# Designing a nanobody against a DUF5063 protein

The target is a DUF5063 domain-containing protein from Bradymonadales.

Target sequence: MHTGLMSTELFCYRARAFCNLIENTSHYGHKELQHLVSALALLYSEANRLILCDVDEVDDEQQPPSVKQTEREVIVNRITAALHQEYYRVVDPLNIYESPAPTMSQISDDLTDIWQELTIGLRLWDRVNAKDRRLAQWHWAFSFSSHWGLHAVNAITYMHHTLARMR

Starting nanobody, numbered sequentially: DVQLVESGGGLVQPGGSLRLSCAASGDNISGYLMGWYRQAPGKQRELVATIMNLSFITYADSVKGRFTISRDNAKNTVYLQMNSLRPEDTAVYYCNAKKYLGGGRYDKYWGQGTLVTVSS

Computed backbone of the complex, before any changes:
């Protein structure tokens, strides 16, 4: 538990740094994109150190706060306006018999989904009490494994290829 | 919809062992957060253990070192190995499954429970 708290504090720091970049970057040149991929890679590394913690049974009254659709739309629109190439192909690397129709992803959706999951946890964490901080840690760990972890890997792949093609 | 059916409960003497099983149907549970909870008479349901994958396992302090949660995704089944059982472990044990839907939301599913009685 003590070691998990120290790891969660560093995760929180990385989550806040990533969310700040997403919220405040209006264009992505080489330096800005390099900074974003670095921030995301550091965040991903810390996410793998998260420990699922004990929380009371989560019900409707105790579920993490949602992010409003209007807030999400602001973020989606910012990323869409700031990035040149929106769509890219995604593959399951363990499925070698993949169908000919490719799975398409949108980088704005990927980055916004990551931002959303992190922000939910940050809102809980910033309440500065043990119960809400355990719920933040639980949310980050659960959503990492179930949702945003894959988005992070896909977004890093997108950004790596994009950087390689920039002059 | 996911249906969860627990089995393996029964009467056992203190110090004994039981293995609970939770068979799932209706969906593949490999991506779900699975858990065991218990409720003793007159008490609130409490967490016993949860498992997402080998890196994300939690235990209640009262069972650490005595109970082991595991899953067999090929059989769509979750297990609870209970060793060194004590009278205070007497409870109805429930299997729980959580499917993440994104944005802080998830579906929850409960089994019907299996009774474990630890008595001389």

All structures and binding outcomes here are computed, and none has been tested experimentally.

## CDR1 and CDR3 at the target's helices

Binder Leu33, in CDR1, rests against target Trp138 and Phe142. Should we expect L33W to leave binding intact, or change it?

Result: Predicted binding is far worse, so Leu33 stays. Tryptophan reaches the same partners, and its bulk probably crowds them.

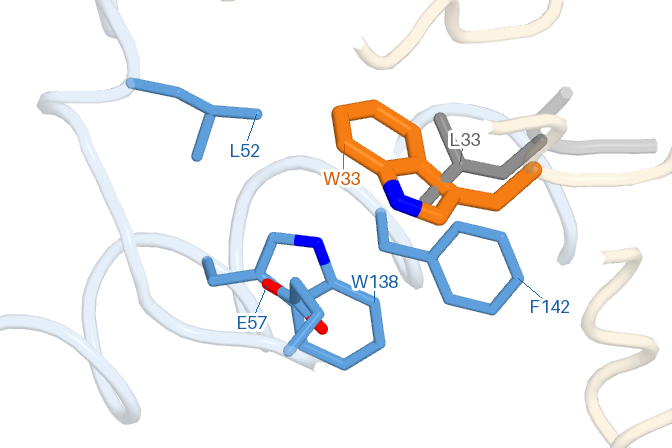
L33W near target Trp138 and Phe142, with the old side chain gray, the new one orange and target residues blue. Dashes in these pictures mark polar contacts in a single prediction; the description keeps to bonds found in a majority of the models.

In CDR3, binder Tyr100 hydrogen-bonds to target Glu117 and touches Phe142, Ser143, Ser146 and His147. Does Y100L make a stronger binder, a weaker one, or neither?

Result: Neither, by prediction, and Tyr100 stays. Leucine still meets target Phe142, Ser143 and His147, while binder Asn53 and Thr58 gain hydrogen bonds. The lost bond appears dispensable or compensated.

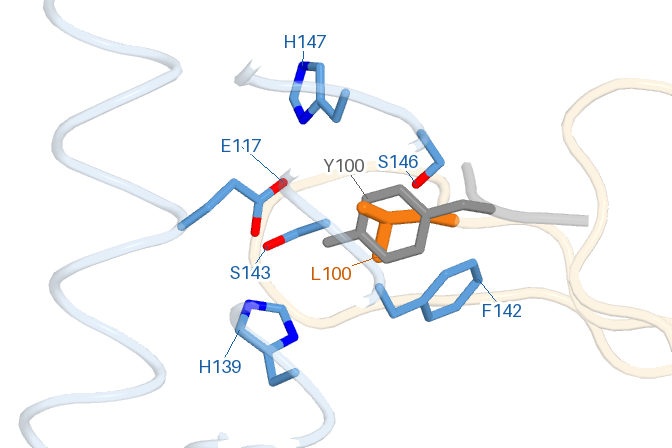
Y100L near target Glu117, Phe142 and His147.

Binder Gly104, also in CDR3, grazes target Gln63, Pro64, Glu117, Ile120 and His139. How does G104E alter recognition?

Result: Predicted recognition worsens sharply, and Gly104 stays. The candidate cannot be placed reliably, so contacts offer no explanation. The loop may need glycine's small size or flexibility.

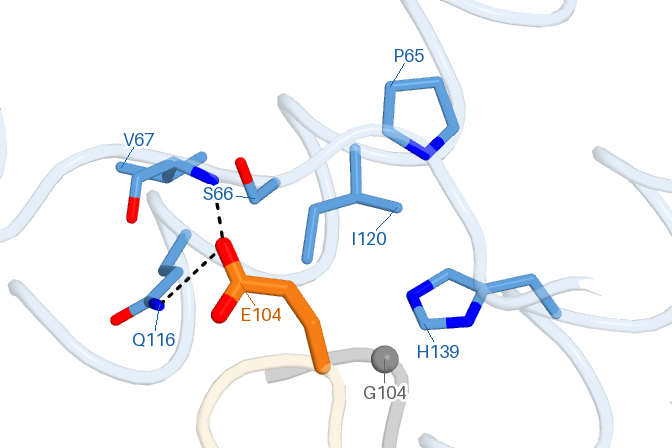
G104E near target Pro65, Ile120 and His139.

Nearby, binder Tyr106 lies against target Gln63, Trp138 and Phe142. Should we expect Y106D to change binding?

Result: Yes, predicted binding is much worse, and Tyr106 stays. No dependable binding arrangement emerges. A short, charged side chain is probably a poor cover for aromatic rings.

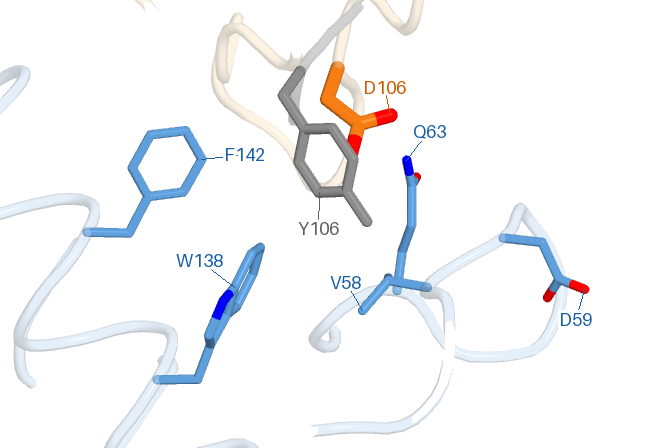
Y106D laid onto the earlier design's pose, near target Gln63, Trp138 and Phe142.

## CDR2 and its neighbours

Binder Tyr59 has no consistent target contact. Where does Y59R belong: stronger binder, weaker binder, or no change?

Result: No appreciable change is predicted, so Tyr59 stays. Arginine forms a salt bridge with target Asp54 and new hydrogen bonds appear, but the nanobody shifts and its Lys98 leaves target Trp138. Gains and losses may cancel.

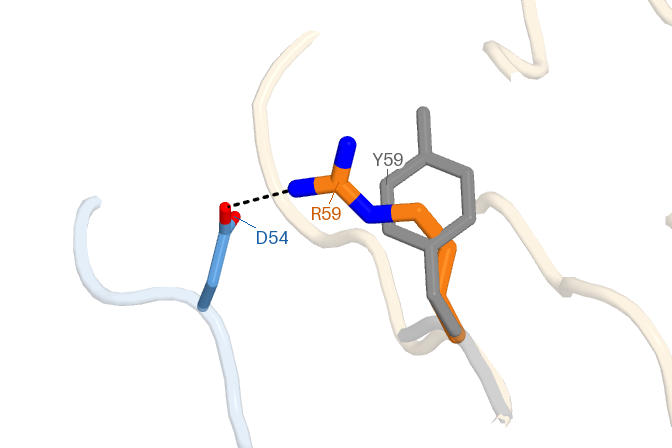
Y59R near target Asp54, with the old binder laid onto the new pose.

Binder Met52 sits against target Phe142, Ser145 and Ser146. How does M52L affect recognition?

Result: Predicted recognition improves, and M52L enters the working design. Leucine retains target Phe142 and Ser145. Binder Asn53 gains a hydrogen bond to target Ser145, while binder Thr58 bonds to the backbone of target Leu52 and touches Asp54. A shorter, branched side chain may let CDR2 settle better.

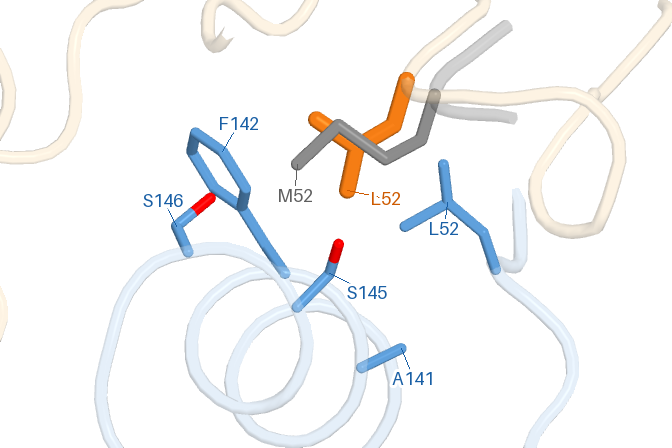
M52L near target Phe142, Ser145 and Ser146.

## Around target Phe142

Binder Tyr106 now makes a backbone hydrogen bond to target Gln63, besides touching Gln63, Trp138 and Phe142. Will Y106I leave binding intact, or change it?

Result: Predicted binding is essentially intact, and Tyr106 stays. Isoleucine loses target Gln63 but still covers Trp138 and Phe142. Set beside aspartate, this suggests that hydrophobic cover matters more than a ring.

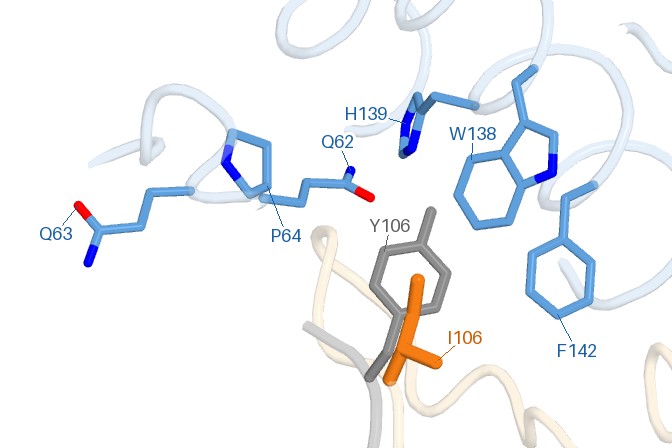
Y106I near target Gln63, Trp138 and Phe142.

Binder Tyr100 bonds to target Glu117 and spreads across His139, Phe142, Ser143, Ser146 and His147. Is the Y100G candidate stronger, weaker or unchanged?

Result: It is predicted to be weaker, and is set aside. Glycine only brushes target Phe142 and Ser146. Since leucine is tolerated, filling this space probably matters more than the hydrogen bond.

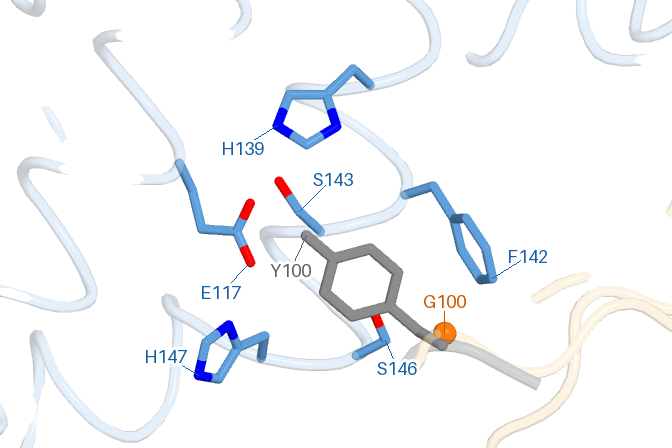
Y100G near target Glu117, Phe142 and Ser146.

Binder Leu52 contacts target Phe142 and Ser145. What does L52R do to recognition?

Result: Modelled recognition worsens, so leucine stays. Arginine keeps target Phe142 and hydrogen-bonds to Ser146, but the nanobody moves and its Phe56 leaves target Leu50 and Leu52. The long, charged side chain seems to disrupt neighbouring packing.

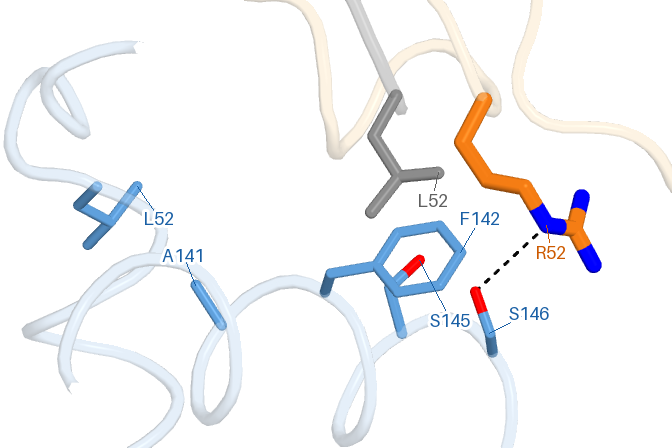
L52R near target Phe142, Ser145 and Ser146.

Take binder Leu52 again, against target Phe142 and Ser145. Should we expect L52V to change binding?

Result: Predicted binding is about the same, and leucine stays. Valine keeps only target Ser145. Binder Asn53 loses its hydrogen bond, while the backbone of binder Gly31 gains one to target Ser146. Compact, branched hydrophobic residues appear to suit this position.

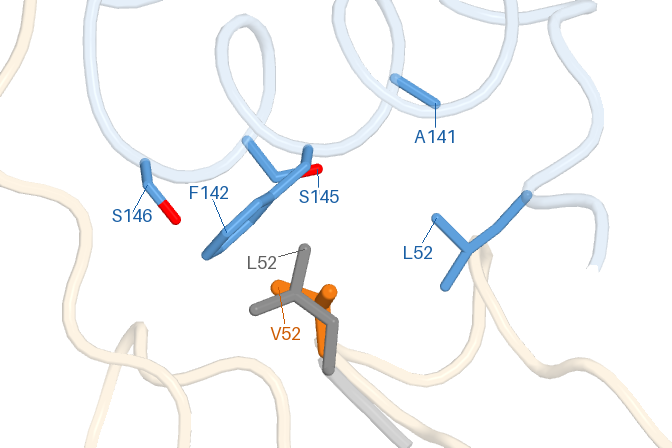
L52V near target Phe142, Ser145 and Ser146.

## The target stretch from Leu52 to Asp60

Binder Lys108, in CDR3, forms a salt bridge with target Asp60. Does K108N strengthen binding, weaken it, or neither?

Result: Little change is predicted, and Lys108 stays. Asparagine finds no lasting partner, and the nanobody shifts so that its Tyr37 hydrogen-bonds to target Asp60. The salt bridge seems replaceable.

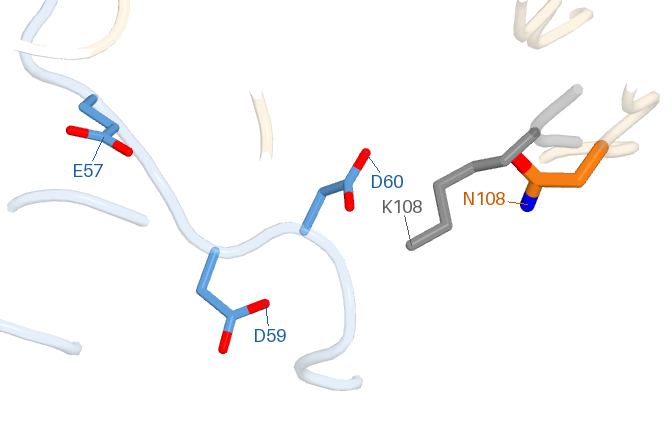
K108N near target Glu57, Asp59 and Asp60.

In CDR2, binder Thr58 bonds to the backbone of target Leu52 and touches Asp54. How does T58H alter recognition?

Result: Computed recognition improves, and T58H joins the working design. Histidine lies against target Leu52 and Cys53, and the binder's own Leu52 now reaches target Leu52. The ring's broader packing plausibly outweighs the lost hydrogen bond.

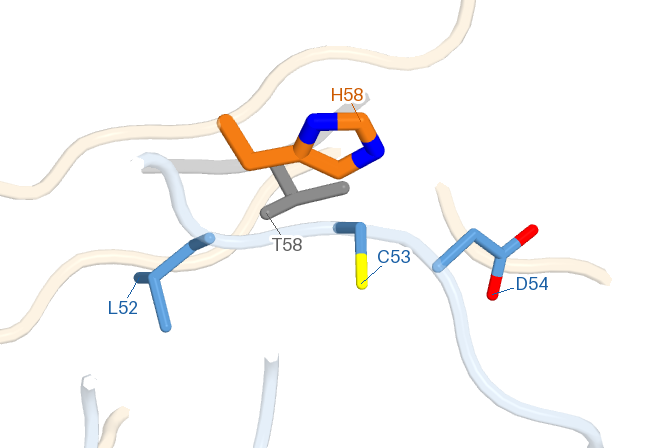
T58H near target Leu52, Cys53 and Asp54.

## Small side chains across the CDRs

Binder Asn53, in CDR2, hydrogen-bonds to target Ser145. Will N53G leave binding intact, or change it?

Result: Predicted binding changes for the worse, so Asn53 stays. Glycine makes no persistent contact, and binder Tyr37, Lys98 and Lys108 lose their hold on target Glu57. Asparagine may help position the nanobody, or glycine may loosen the loop.

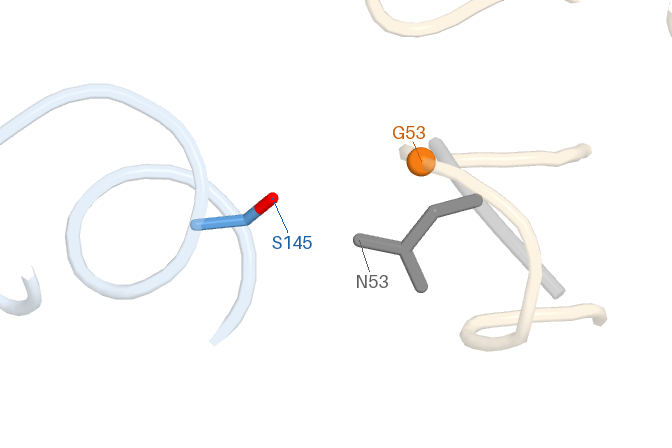
N53G near target Ser145.

Binder Gly104 in CDR3 only skims the target, near Pro64, Ile120 and His139. How would you sort G104L: stronger, weaker or unchanged?

Result: Weaker in the prediction, so Gly104 stays. Leucine packs against those residues and target Pro65, Leu124 and Leu135, yet binder Tyr100 loses packing with target Glu117, and binder Tyr37 and Lys98 leave target Glu57. As with glutamate, a side chain here may disturb how CDR3 sits.

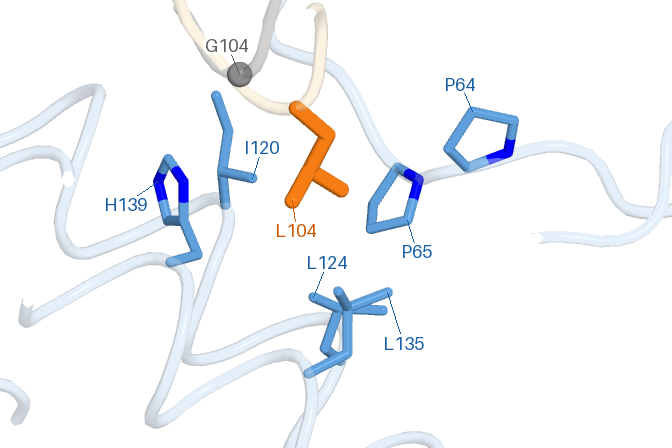
G104L near target Pro64, Ile120, Leu124 and His139.

Binder Thr50, in CDR2, makes glancing contact with target Leu52. How does T50L affect recognition?

Result: Predicted recognition worsens, and Thr50 stays. Leucine merely grazes target Trp138, while the nanobody shifts, separating its Leu47 from target Asp54 and its Leu52 from target Leu52. The added bulk may act as a wedge.

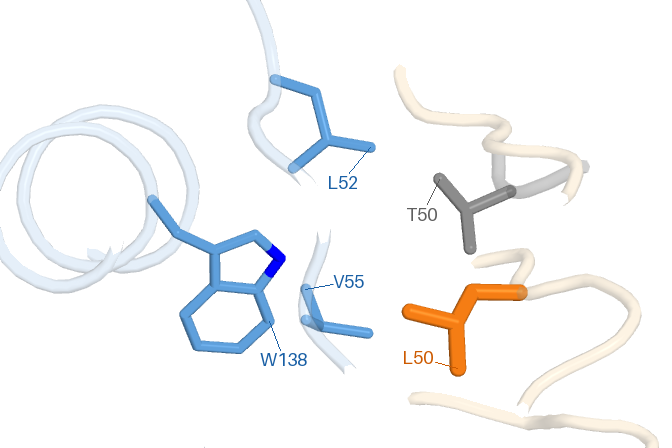
T50L near target Leu52, Val55 and Trp138.

In CDR1, the backbone of binder Gly31 hydrogen-bonds to target Ser146. Should we expect G31L to change binding?

Result: Yes, predicted binding is better, and G31L joins the working design. The backbone bond persists, leucine adds no steady contact, and binder Phe56 leaves target Ser145. These contacts do not explain the gain.

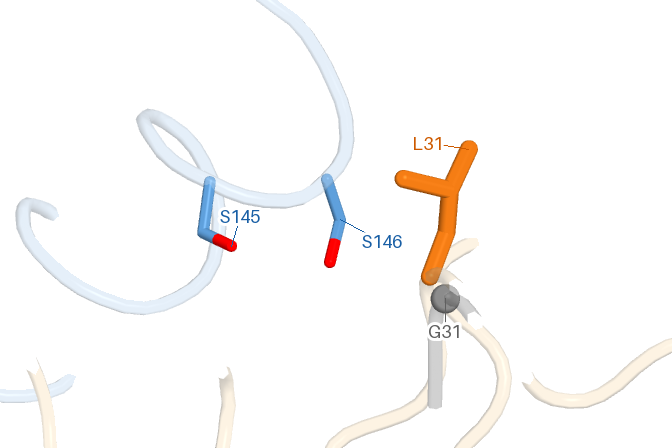
G31L near target Ser145 and Ser146.

## What this target wants from a binder

The best design, G31L+M52L+T58H, is predicted to bind far better than the starting nanobody: DVQLVESGGGLVQPGGSLRLSCAASGDNISLYLMGWYRQAPGKQRELVATILNLSFIHYADSVKGRFTISRDNAKNTVYLQMNSLRPEDTAVYYCNAKKYLGGGRYDKYWGQGTLVTVSS

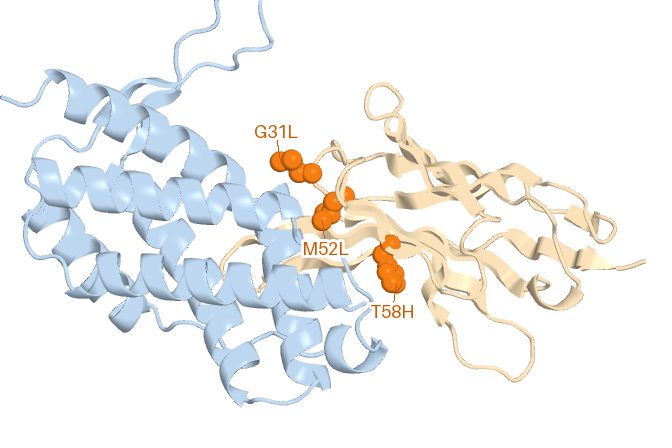
The final complex, with the target pale blue, the binder pale orange and the side chains of G31L+M52L+T58H as orange spheres.

The predictions favor hydrophobic cover over target Trp138 and Phe142, supplied by binder Leu33 and Tyr106 alongside Lys98. Binder position 33 prefers leucine to tryptophan, 106 accepts tyrosine or isoleucine, and 100 needs a space-filling residue such as tyrosine or leucine.

In CDR2, they favor leucine or valine at 52, asparagine over glycine at 53, and histidine at 58, which joins binder Phe56 against target Leu52. The binder's backbone at 31 and 103 bonds to target Ser146 and Glu117 respectively, and leucine is preferred to glycine at 31 for reasons that remain unclear.

They argue against arginine at binder position 52, aspartate at 106, and enlarging Thr50 or Gly104. An added contact offers little when the rest of the interface must move to accommodate it.